# Editing a minibinder against a peptidase S26 protein

The target is a peptidase S26 domain-containing protein from Alphaproteobacteria.

Target sequence: MNRTSRAPADAAHARGGRRGPARTALAAGVASGLLGATMAVPFAPLLVWNASDSAPVGLYAVAPGMAVHRGDYAIAWLPERFRRLAARRRYLPFEVPLVKKVAAEKGARVCASGNRITVKGSPVALRRGRDLRGRLLPRWKGCLVLARGEVFLLSRNPRSFDSRYFGPVAGKRVVGRAWPLWTR

Starting binder: MEEDPLRVMIKLTDGKLHIVVSGNEGDSNYKKFRKLKKKLKRKFRENGSISSAEILAEAMKVVKEIAEEEAQ

Every structure and outcome here is a computer prediction, and none comes from an experiment.

## Design 1: N to D at position 29

Binder N29, in the first helix, only grazes target R184. With aspartate there, computed binding goes up, and this design becomes the incumbent, the best so far and the basis for further edits. D29 forms a salt bridge with R184, so opposite charges probably help in this setting.

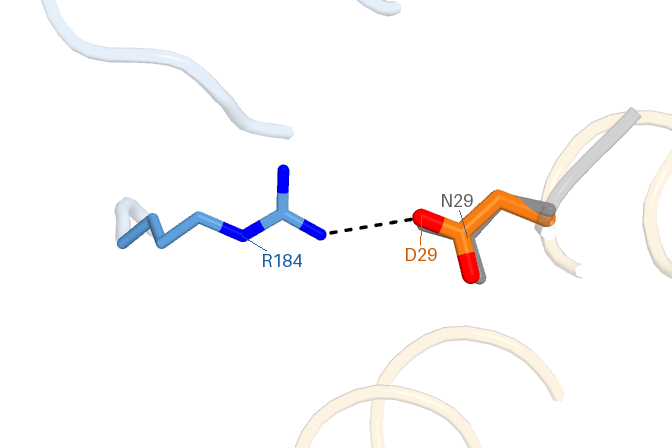
N to D at position 29 beside target R184, with the old side chain gray, the new one orange and the target blue. Throughout, dashed lines are the polar contacts of just the one model drawn; the discussion ignores those that don't recur across predictions.

## Design 2: A to E at position 67

Binder A67, in the second helix, rests against target W182. Computed binding goes down, so alanine stays. E67 keeps the contact and adds a hydrogen bond to W182, but holding a charge against an aromatic ring may cost more than that bond returns.

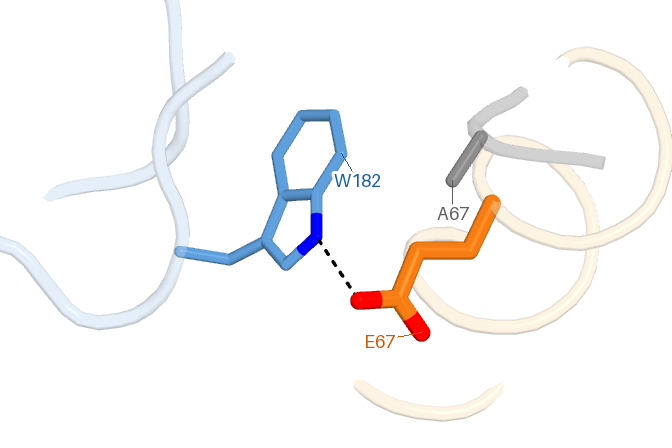
A to E at position 67, with target W182.

## Design 3: M to F at position 9

On the binder's first strand, M9 touches target P97. The edit leaves computed binding about level and is not kept. F9 reaches target L46, V48, W77, V96 and P97, while binder M1, E3 and P5 lose contacts with target R159, R133 and Y91, respectively. The gains and losses may cancel.

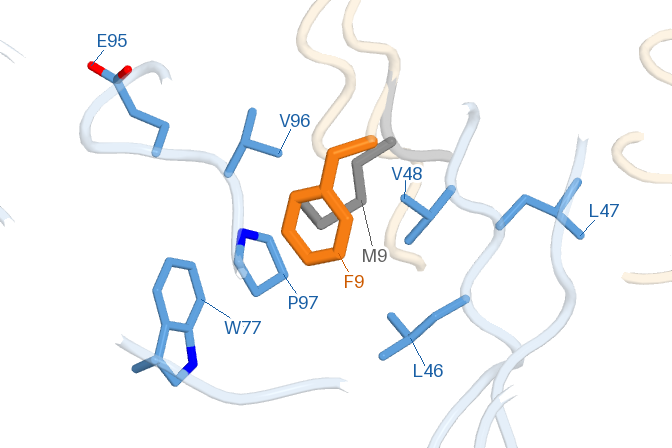
M to F at position 9, with target L46, V48, W77, V96 and P97.

## Design 4: F to N at position 33

Binder F33, in the first helix, lies against target W49. Computed binding falls sharply, and the incumbent stands. The binder can no longer be placed reliably on the target, plausibly because a small polar amide cannot replace a nonpolar contact with tryptophan.

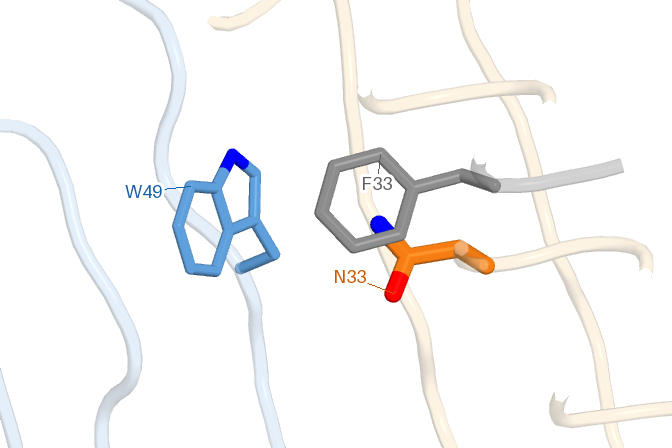
F to N at position 33, with target W49.

## Design 5: D to E at position 29

Binder D29 has a salt bridge to target R184. Lengthening the side chain makes little difference to computed binding, so D29 remains. E29 forms the same bridge, suggesting that the flexible arginine accommodates either length.

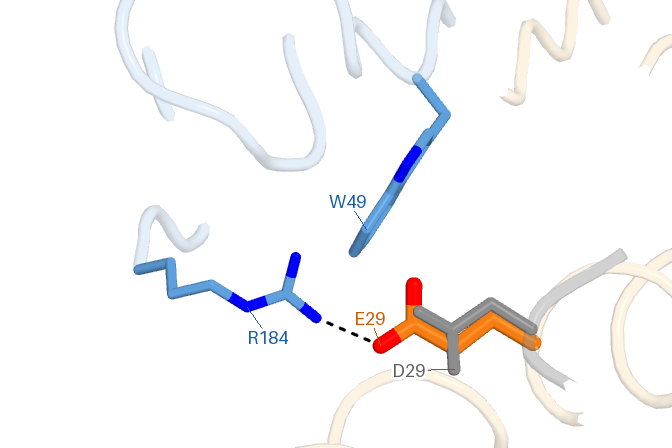
D to E at position 29, with target W49 and R184.

## Design 6: L to Q at position 12, I to M at 55, A to K at 59

Binder L12, on the first strand, brushes target A44. In the binder's second helix, I55 lightly touches target L47, and A59 skims target L47 and L59. Together the edits send computed binding far down, and all are discarded.

No dependable bound arrangement emerges. A long, charged lysine facing target leucines is one plausible cause, but no edit is tested alone.

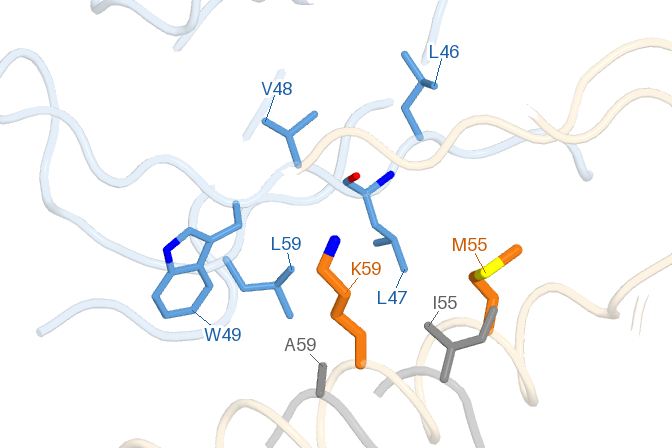
A to K at position 59 and I to M at 55, with target L46, L47, V48, W49 and L59.

## Design 7: S to Y at position 52

Binder S52, in the second helix, has no consistent contact with the target. Computed binding holds steady, leaving the incumbent in place. The tyrosine meets target P45, but binder E3 loses its salt bridge to target R90, perhaps offsetting the gain.

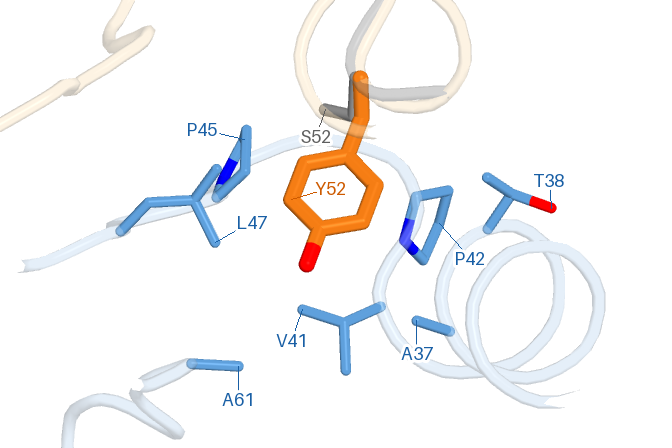
S to Y at position 52, with nearby target residues including V41, P42, P45 and L47.

## Design 8: D to P at position 4, L to F at 6, V to L at 63

In the binder's opening loop, D4 lies against target R90, making a salt bridge and a backbone hydrogen bond. Binder L6 touches target W49 and bonds to the backbone of target A51. Binder V63, in the second helix, meets target L59 and W182. Computed binding drops steeply, and none of the edits is kept.

The complex is too uncertain to read contacts from. Proline lacks a backbone amide hydrogen and may distort the loop, or the larger side chains may crowd the interface. These possibilities cannot be separated.

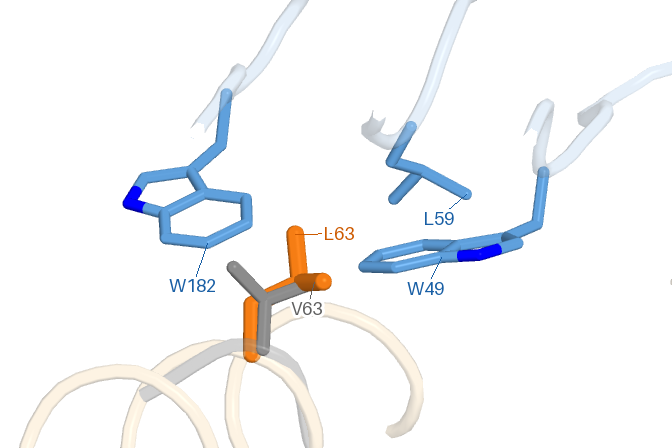
V to L at position 63, with target W49, L59 and W182.

## Design 9: K to S at position 11

Binder K11, on the first strand, makes only glancing contact with target P45 and L46. Computed binding rises, making this the new incumbent.

S11 nestles against target F43 and P45 and hydrogen-bonds to the backbone of target A44. Binder M1 gains contact with target D131, and binder H18 with F43, while binder P5 loses target Y91. A short polar side chain may let the target loop settle closer.

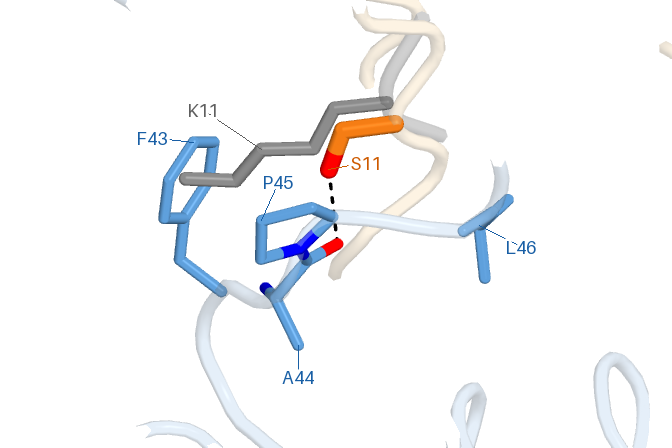
K to S at position 11, with target F43, A44, P45 and L46.

## Design 10: L to K at position 6

Binder L6 leans on target W49 and shares a backbone hydrogen bond with target A51. Lysine brings computed binding down, so leucine stays.

K6 keeps the bond and touches A51, but leaves W49. Binder M1 also loses its contact with target D131 and its backbone bond to target R159, and binder H18 loses target F43. Giving up nonpolar contact with the tryptophan likely contributes to the decline.

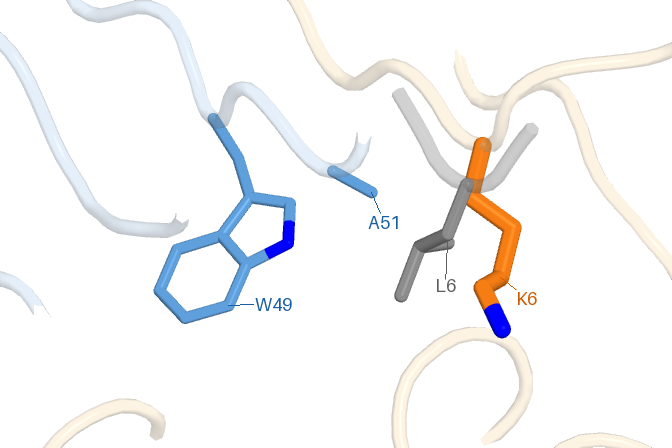
L to K at position 6, with target W49 and A51.

## Design 11: D to N at position 4

Binder D4 holds target R90 through close contact, a backbone hydrogen bond and a salt bridge. Computed binding is essentially unchanged, and D4 is retained. N4 loses only the salt bridge, which suggests that this charge is dispensable.

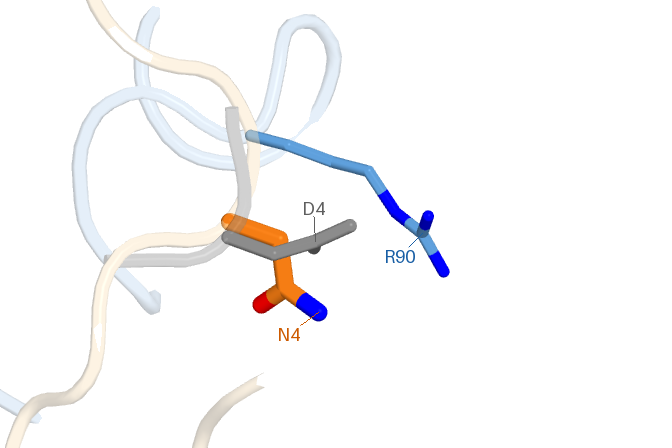
D to N at position 4, with target R90.

## Design 12: E to K at position 2, R to M at 7, K to L at 32

Binder E2, in the opening loop, sits near the like charge of target D53. Binder R7, on the first strand, hydrogen-bonds to target S52 and touches target L92, P93 and V96. Binder K32, in the first helix, has no stable target contact. Computed binding goes up by a large margin, and this design takes over as incumbent.

K2 hydrogen-bonds to the backbone of target A51, and its own backbone bonds to D53. M7 fits against target N50, S52, L92, P93 and V96, while L32 still lacks a steady partner. Binder P5 gains target S52 and Y91, and binder V20 gains target E95. Binder M1 loses target D131 and its backbone bond to target R159.

Relief of charge repulsion and a better nonpolar fit could both help, but no single edit can be credited.

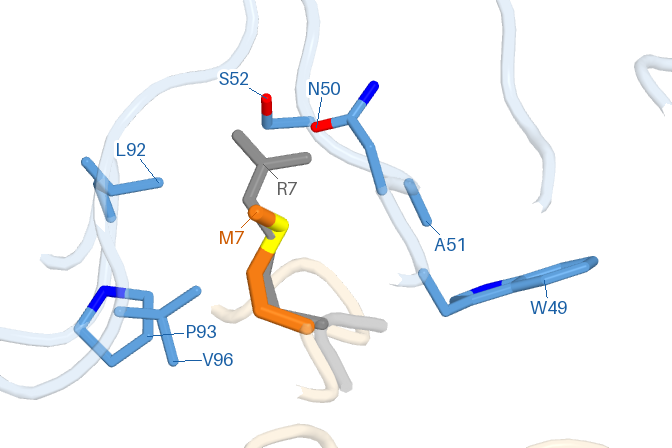
R to M at position 7, with target N50, S52, L92, P93 and V96.

## Design 13: D to N at position 29

Binder D29 pairs with target R184, and this edit restores the starting residue. Computed binding hardly moves, so D29 carries forward. N29 loses the bridge and only grazes R184. The bridge seems to matter less in this incumbent, though the contacts do not show why.

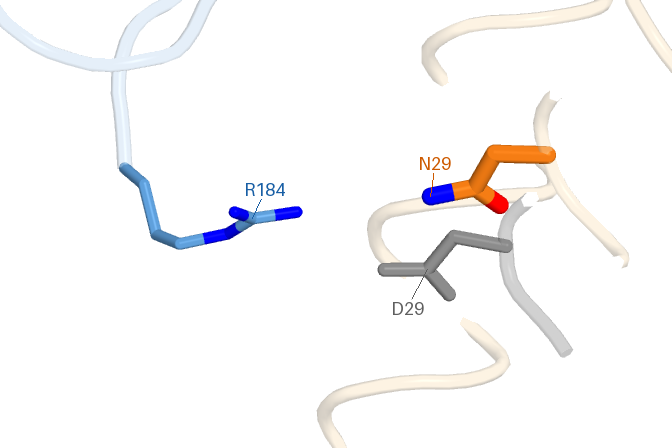
D to N at position 29, with target R184.

## Design 14: I to V at position 55

Binder I55, in the second helix, just reaches target L47. With valine, computed binding stays about the same, and the incumbent holds. V55 touches target L46, apparently an even trade between similar nonpolar contacts.

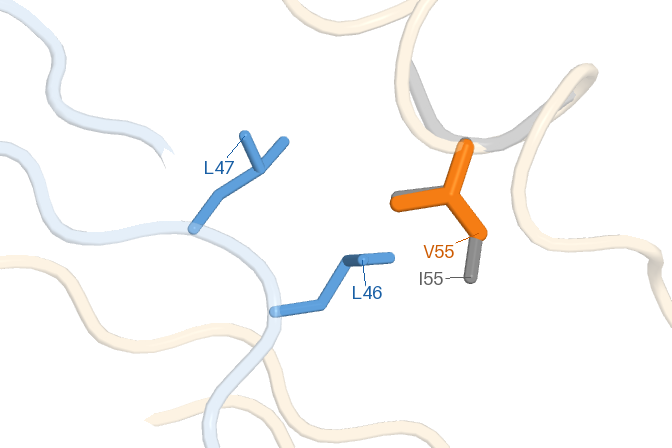
I to V at position 55, with target L46 and L47.

## Design 15: F to L at position 33

Binder F33 sits against target W49. Computed binding shows no clear shift, and phenylalanine stays. L33 preserves the contact, and binder D29 now touches W49 too. Set beside the asparagine result, this suggests the position needs nonpolar bulk but not necessarily a ring.

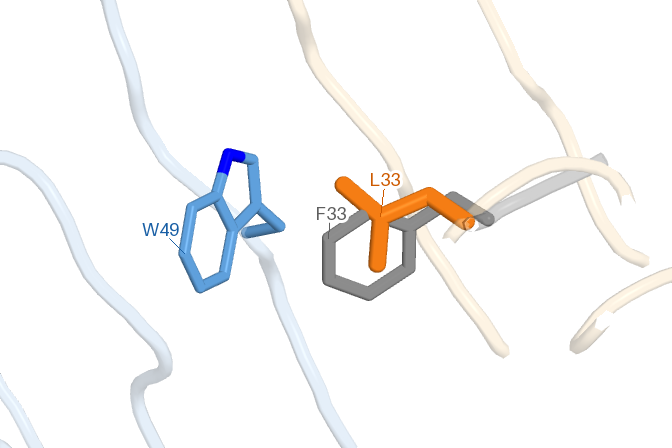
F to L at position 33, with target W49.

## Design 16: L to I at position 56

Binder L56, in the second helix, contacts target L47. Computed binding remains level, so the edit is dropped. I56 makes the same contact, as might be expected from a nonpolar side chain of equal size.

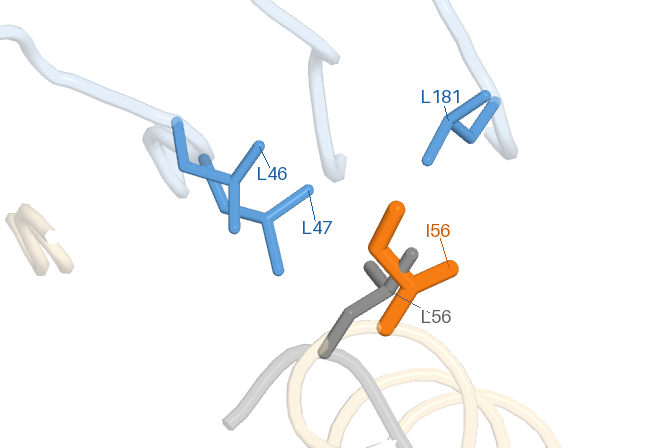
L to I at position 56, with target L46, L47 and L181.

## The resulting binder

Design 12 is the overall best, with a confidently predicted interface and computed binding far above the start. It carries E to K at position 2, R to M at 7, K to S at 11, N to D at 29 and K to L at 32.

Final binder: MKEDPLMVMISLTDGKLHIVVSGNEGDSDYKLFRKLKKKLKRKFRENGSISSAEILAEAMKVVKEIAEEEAQ

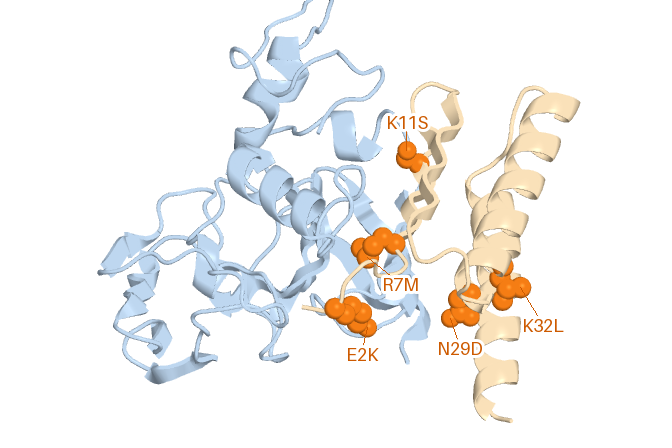
The final complex, with the target pale blue, the binder pale orange and side chains that differ from the start as orange spheres.

## What this target wants from a binder

The predictions favor an opening loop and strand that follow the target's backbone, with binder D4, L6, V8 and I10 hydrogen-bonded to target R90, A51, W49 and L47, respectively. Binder M1 lies among target Y91, F161 and Y165, and acidic binder E3 pairs with target arginines.

They also favor nonpolar side chains around target W49, supplied by binder L6, V8, I66 and either F or L at 33. Binder L56, V63 and A67 extend this surface to target L47, L59 and W182. Small, polar serine is preferred to lysine at binder position 11, although its new contacts are not evident in the final complex. Binder K2, M7 and L32 are favored as a set. An acid at binder position 29 helps early but later appears optional, and the charge at 4 seems unnecessary.

The edits to avoid put polar or charged side chains against the target's tryptophans, as at binder positions 6, 33 and 67. The combined edits at 12, 55 and 59, and at 4, 6 and 63, are also strongly disfavored. Larger aromatic side chains at binder positions 9 and 52 add contacts without raising predicted binding.